The target is a deazaflavin-dependent oxidoreductase of the nitroreductase family, from Nitrososphaerota.

Target sequence: MGWKTGKRHQIEIWFVKYDDKYYVMSEHGERSHWVQNIAHDPNVSFRVSDKRFEGTARIVKQRDEPRLAKEVAKLMNAKYRWDDGLIVELKPAT

Starting minibinder: SPFALTLEYNAENGPPPVSSSALLEKLKGKSIEEALDEINRMREERRQQPPEDPDADAIYQALEAAVLEELAQ

Backbone model:
Amino acid sequence: MGWKTGKRHQIEIWFVKYDDKYYVMSEHGERSHWVQNIAHDPNVSFRVSDKRFEGTARIVKQRDEPRLAKEVAKLMNAKYRWDDGLIVELKPAT
Amino acid sequence: SPFALTLEYNAENGPPPVSSSALLEKLKGKSIEEALDEINRMREERRQQPPEDPDADAIYQALEAAVLEELAQ
């Protein structure tokens, strides 16, 4: 556990908006360090265009939420012609 | 950028390296649709070889989003 050492990382990643939340995908899934970090500490901030949000990240498993995963993949494929990744949901705080 | 979200999170390690100039030259002059097709072809080629960096997807997507934004202007 080194997450309390106070380092903030930034990545830029492809996204879609759905149901007032934002969805991103990791090609390498749970092997990705950024996925491991948000799984450990789900409190994140994110910026879309000029809007900044505080919120929470969670992994969306296709087995557990097949309809949500299907809708996100449809949107990702429509926008980027690619949908083969582990889905991570970014939910803005109220 | 309409193509990328910036995600900030608490992490133990330093930032990944980023370089965009070679990708921009390769995609220069293409439409957004042509650029996406080429980007996805390159992604498939990378999947045939094990990546050295498990965060490579985020690195490549950041570069790709910057190029797509440039082409859209």

Every structure and binding outcome described here was predicted by computer, not measured.

The first candidate carried N10W and R43V. Binder Asn10 had hydrogen-bonded to target Arg8 and Asp41, while binder Arg43 lay against target Trp14 and Trp82 and formed a salt bridge with Glu27. The pair was predicted to impair binding, and the starting design remained the running best. The candidate could not be placed reliably; losing polar partners for charged target residues was a plausible cause.

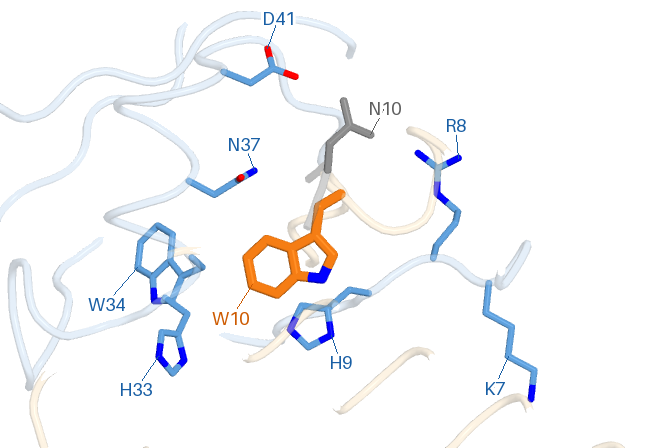
N10W, with the old side chain gray, the new one orange, and target residues including Arg8 and Asp41 blue. In every panel, a dashed line is a polar contact in that particular model; the text counts only contacts that most of the models share.

L5K and L7Y altered the binder's strand, where Leu5 had nestled among target Phe15, Tyr22, Phe46, Val48 and Leu90, and Leu7 among target Ile11, Trp34, Val44 and Leu90. These mutations were predicted to be very harmful and were dropped. No dependable complex emerged, probably because such hydrophobic surroundings accommodate a charge or a bulky polar ring poorly.

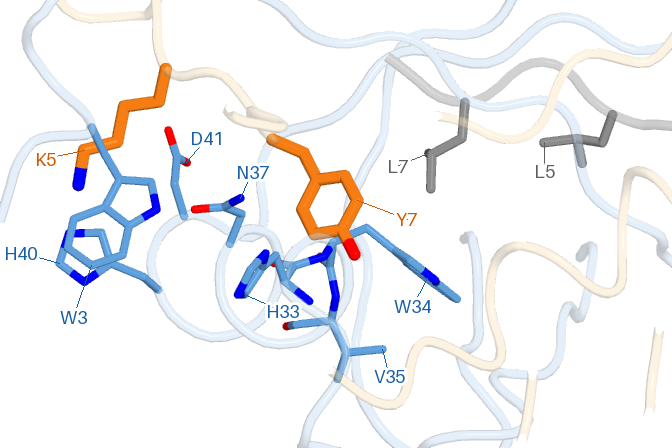
The L5K and L7Y candidate overlaid on the earlier pose, with target Trp3, Trp34 and Asn37.

Next came A11G and E33D. Ala11, ending the binder's strand, had paired with the backbone of target Lys7 and touched His9; binder Glu33 had formed a salt bridge with target Arg81. This candidate was predicted to improve binding greatly and became the running best. Gly11 kept the pairing and gained a backbone hydrogen bond to target His9, while binder Gly14 lost one. Asp33 only grazed target Arg81. Glycine's flexibility may have helped the strand settle, though neither mutation was tested alone.

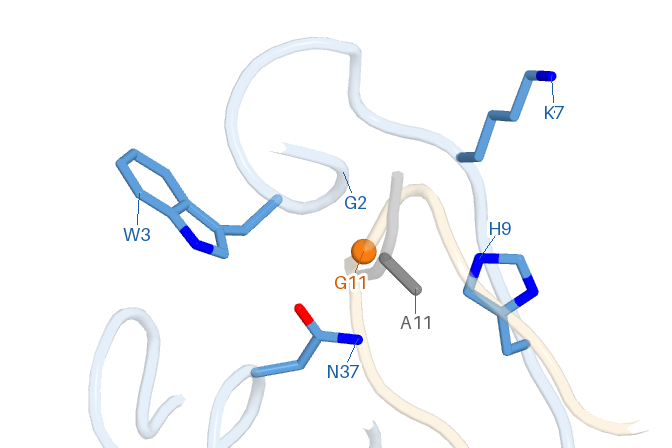
A11G beside target Lys7 and His9.

S1N and L5I changed binder Ser1, which had brushed target Phe15 and Ser49, and Leu5, by then touching target Ile13, Phe15, Val24, Val48 and Leu90. The combination was predicted to be helpful and was carried forward. Asn1 made no lasting contact, while Ile5 traded target Val24 and Leu90 for Tyr22 and Phe46. Keeping an aliphatic side chain presumably suited this pocket, but the gain belonged to the pair.

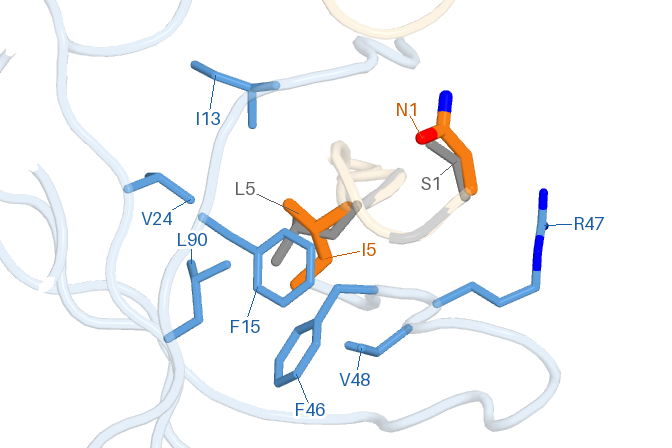
L5I and S1N, with target Ile13, Phe15, Phe46 and Val48.

E8Y and N10L replaced two polar residues of the binder's strand. Glu8 had formed salt bridges with target Arg8 and Arg52, and Asn10 hydrogen bonds with target Arg8 and Asp41. Predicted to impair binding, the mutations were discarded. Tyr8 rested against target Gln10 and Ser45, and Leu10 against target Trp3 and Arg8. That packing apparently did not repay the lost polar interactions.

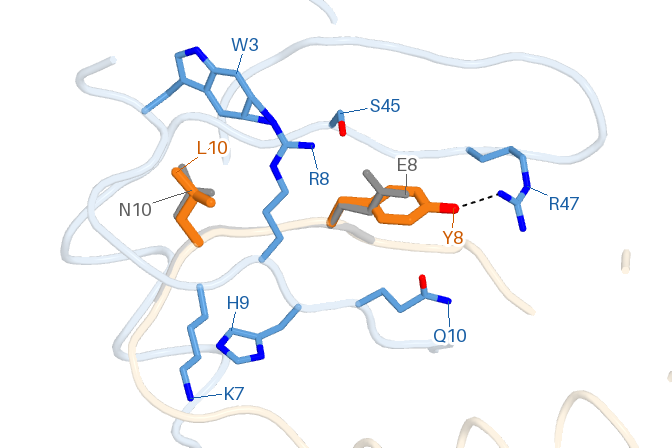
E8Y and N10L near target Trp3, Arg8, Gln10 and Ser45.

P2Y and T6W followed. The backbone of binder Pro2 had hydrogen-bonded to target Lys79, and the hydroxyl of binder Thr6 to target Glu12 and Arg47. The candidate was predicted to impair binding severely and was set aside. Tyr2 added packing against Lys79, while Trp6 kept threonine's neighbors without its side-chain hydrogen bonds. Binder Ile5 also lost target Tyr22 and Phe46, suggesting that the added bulk disturbed the strand's fit.

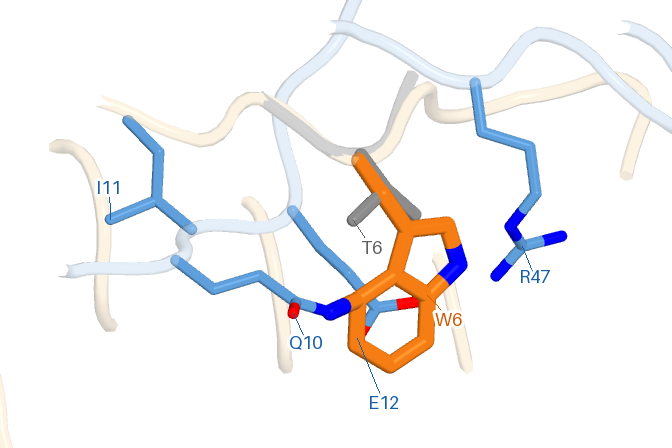
T6W with target Gln10, Glu12 and Arg47.

Another candidate combined F3D and L7V. Binder Phe3 had leaned on target Tyr80, and binder Leu7 had occupied the pocket lined by target Ile11 and Trp34. The pair was predicted to be highly harmful and was not kept. Its placement was uncertain, but both mutations removed hydrophobic surface, which likely weakened the anchoring.

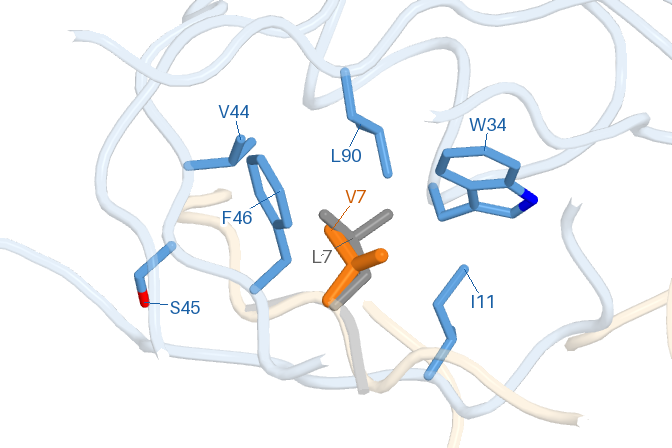
L7V among target Ile11, Trp34, Val44 and Leu90.

E12D and P54I fell in binder loops, where Glu12 had skimmed target Lys7, His9 and Asn37, and Pro54 had touched target His33. Together they were predicted to impair binding sharply, so the running best stood. Asp12 reached target Gly2, and Ile54 contacted target Arg31, Ser32 and His33. These added contacts did not explain the result, although losing proline's rigidity might have mattered.

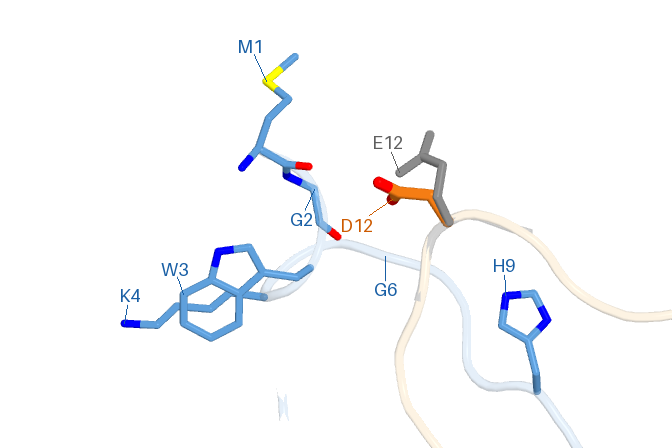
E12D near target Gly2, Trp3 and His9.

T6Q came with D57I. Binder Thr6 had bridged target Glu12 and Arg47. Asp57, in the binder's third helix, had hydrogen-bonded to target Ser26, Ser32 and Trp34 and to the backbone of Glu27 and His28. This combination was predicted to be very harmful and was rejected. Gln6 still bonded to both partners, whereas Ile57 merely touched Glu27. A hydrocarbon side chain cannot accept hydrogen bonds, so losing the aspartate's network seemed the likelier cause.

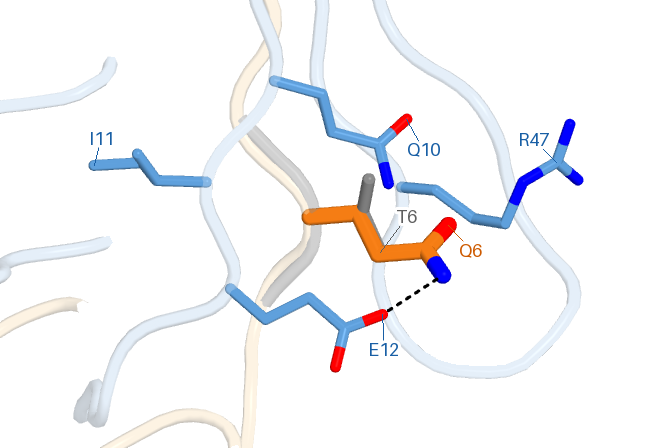
T6Q beside target Glu12 and Arg47.

T6E and R43L changed the same threonine and binder Arg43, the second-helix partner of target Trp14, Glu27 and Trp82. They were predicted to impair binding greatly and were dropped. No reliable arrangement was found. Glutamate may have been repelled by target Glu12, and leucine could not have preserved the salt bridge to target Glu27.

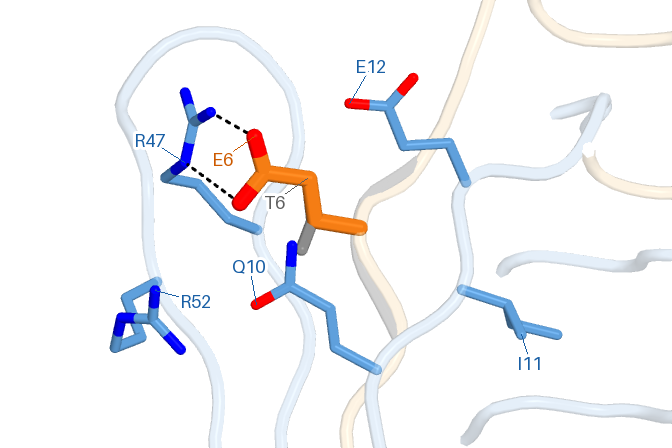
T6E with target Glu12, Arg47 and Arg52.

I5L and Q48R restored the binder's original leucine and altered its second helix. Ile5 had touched target Ile13, Phe15, Tyr22, Phe46 and Val48; Gln48 had no stable target partner. The mutations were predicted to improve binding and entered the running best. Leu5 exchanged packing against target Ile13 for Leu90, while Arg48 stayed unengaged. The contacts offered no clear explanation. Since swaps in both directions accompanied gains, the pocket probably accepted either isomer.

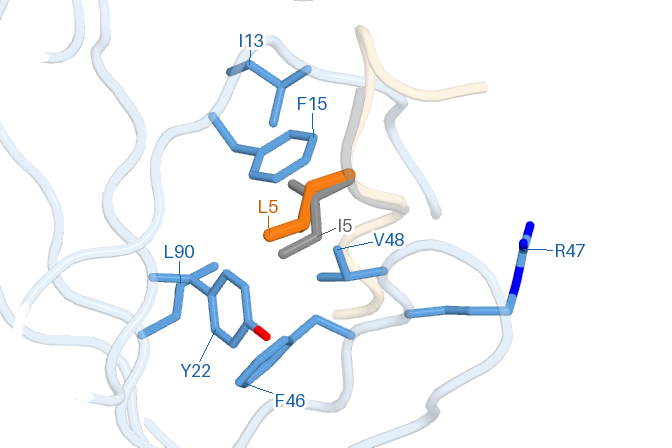
I5L among target Phe15, Tyr22, Phe46 and Leu90.

F3S and Y9R replaced two binder aromatics: Phe3, against target Tyr80, and Tyr9, against target His9, Ile11, Trp34, Asn37 and Ile38. The pair was predicted to be severely harmful and went no further. The model gave no trustworthy complex. Removing both rings and putting a charge into a partly hydrophobic site could account for that.

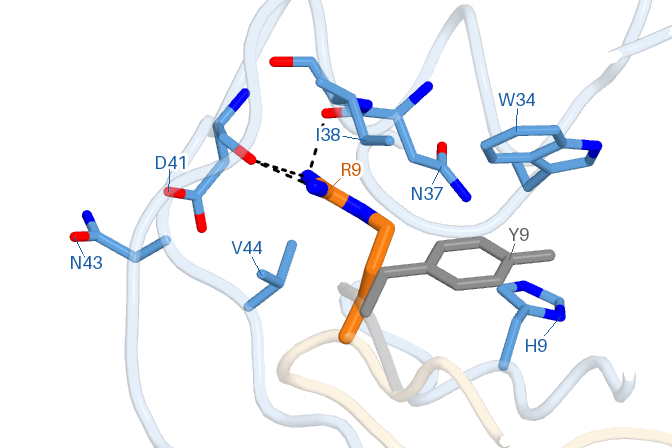
Y9R near target His9, Trp34, Asn37 and Ile38.

E8M and Y9L changed that tyrosine along with binder Glu8, the partner of target Arg8 and Arg52. This candidate was predicted to impair binding, leaving the running best unchanged. Met8 touched target Ser45 and Phe46 but made no salt bridges, and Leu9 packed only against target His9 and Trp34. Backbone pairing survived at both positions, which pointed to the lost side-chain interactions.

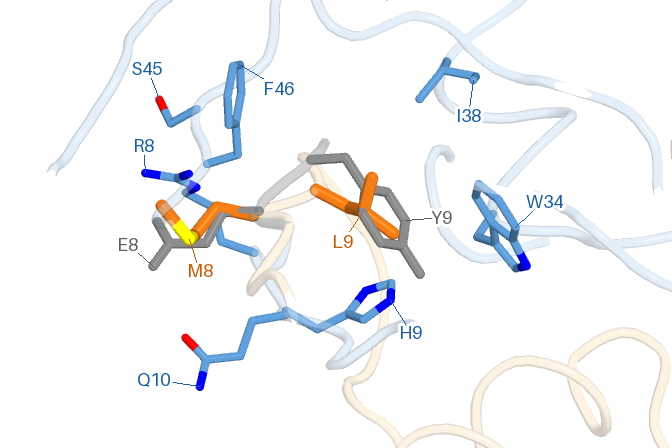
Y9L and E8M, with target Arg8, His9, Trp34 and Ser45.

L5R and E8Q altered binder Leu5, in the pocket around target Phe15 and Phe46, and binder Glu8, paired with the target arginines. They were predicted to be very harmful and were discarded. The binder's position could not be established. As with the earlier lysine, a charge in the hydrophobic pocket was a likely liability, and neutral glutamine could form no salt bridge.

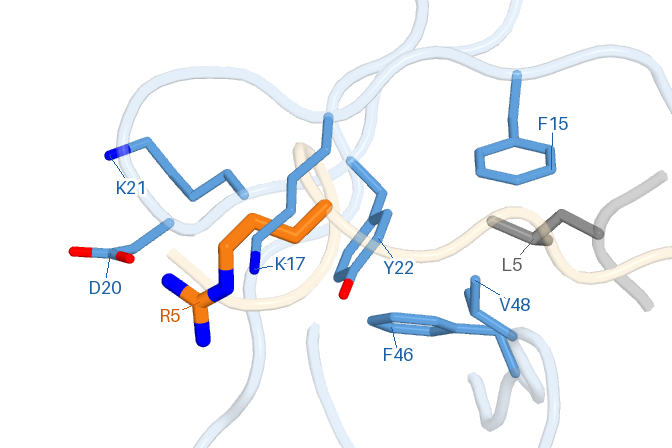
L5R overlaid on the earlier pose, with target Phe15, Tyr22, Phe46 and Val48.

L7G was paired with L36Y. Binder Leu7 had contacted target Ile11, Trp34, Val44 and Leu90, and binder Leu36 target Tyr80 and Arg81. The candidate was predicted to impair binding heavily and was not retained. Gly7 kept only its backbone pairing with target Ile11, whereas Tyr36 preserved its packing and added a hydrogen bond to the backbone of target Lys79. The emptied pocket was the more plausible cause, consistent with the earlier valine candidate.

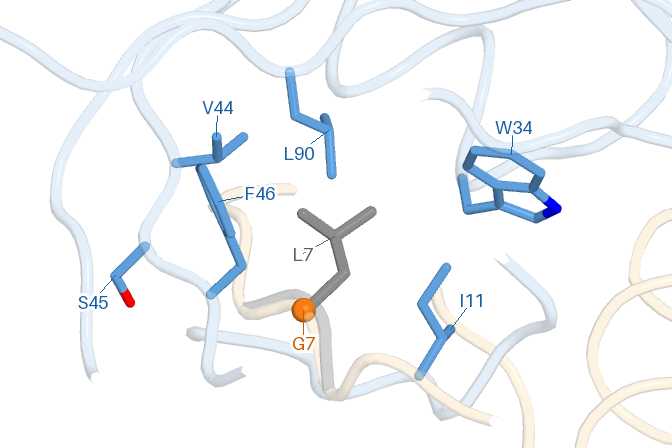
L7G with target Ile11, Trp34, Val44 and Leu90.

E12P and L63R changed binder Glu12, only lightly touching target Lys7, His9 and Asn37, and binder Leu63, which had no consistent target contact. The pair was predicted to be helpful and joined the running best. Pro12 rested on target Trp3, and binder Asn13 gained a backbone hydrogen bond to target His9; Arg63 found no steady partner. Proline may have stiffened the loop while offering its ring to the tryptophan, though its effect was not isolated.

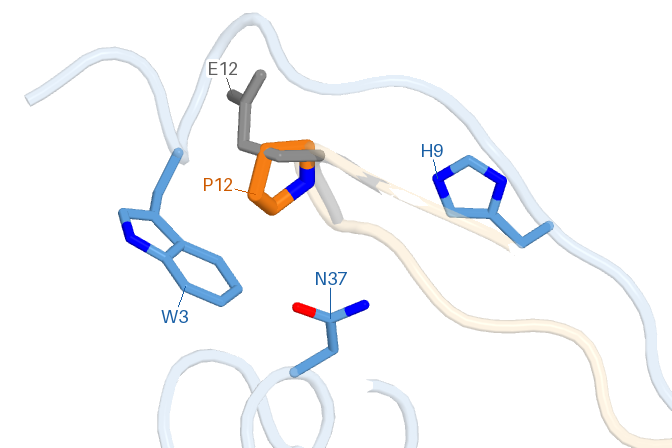
E12P beside target Trp3, His9 and Asn37.

That candidate was the best overall. Its net mutations, S1N, A11G, E12P, E33D, Q48R and L63R, were together predicted to improve binding greatly over the start.

Final sequence: NPFALTLEYNGPNGPPPVSSSALLEKLKGKSIDEALDEINRMREERRRQPPEDPDADAIYQAREAAVLEELAQ

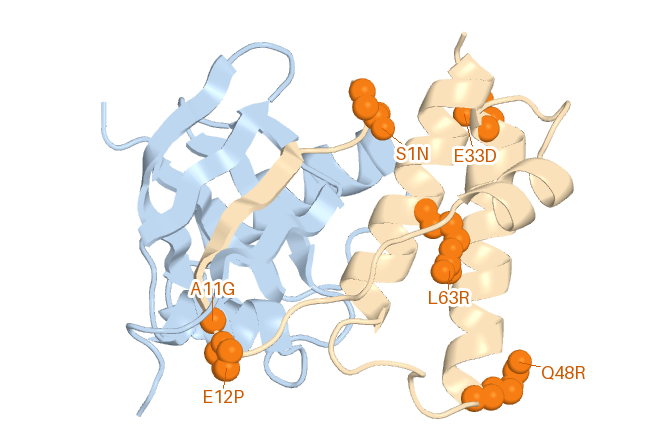
The final complex, with the target pale blue, the binder pale orange, and side chains that differ from the start as orange spheres.

For this target, the predictions favored a binder strand that paired with the target's backbone and carried hydrophobic anchors: leucine or isoleucine at position 5, leucine at 7 and tyrosine at 9, supported by Phe3 in the preceding loop. Alternating with these, they favored polar binder residues, with Thr6 facing target Glu12, Glu8 facing target Arg8 and Arg52, and Asn10 facing target Arg8 and Asp41. Glycine followed by proline appeared to suit the strand's end. In the binder's helices, the preferred designs kept Arg43 beside target Glu27 and Trp82, and Asp57 bonded to target Ser26, Ser32 and Trp34. Because mutations came in pairs, each preference remained an inference. The predictions weighed against charging or shrinking the anchors, crowding position 6, and trading salt bridges or hydrogen-bond networks for hydrophobic contact.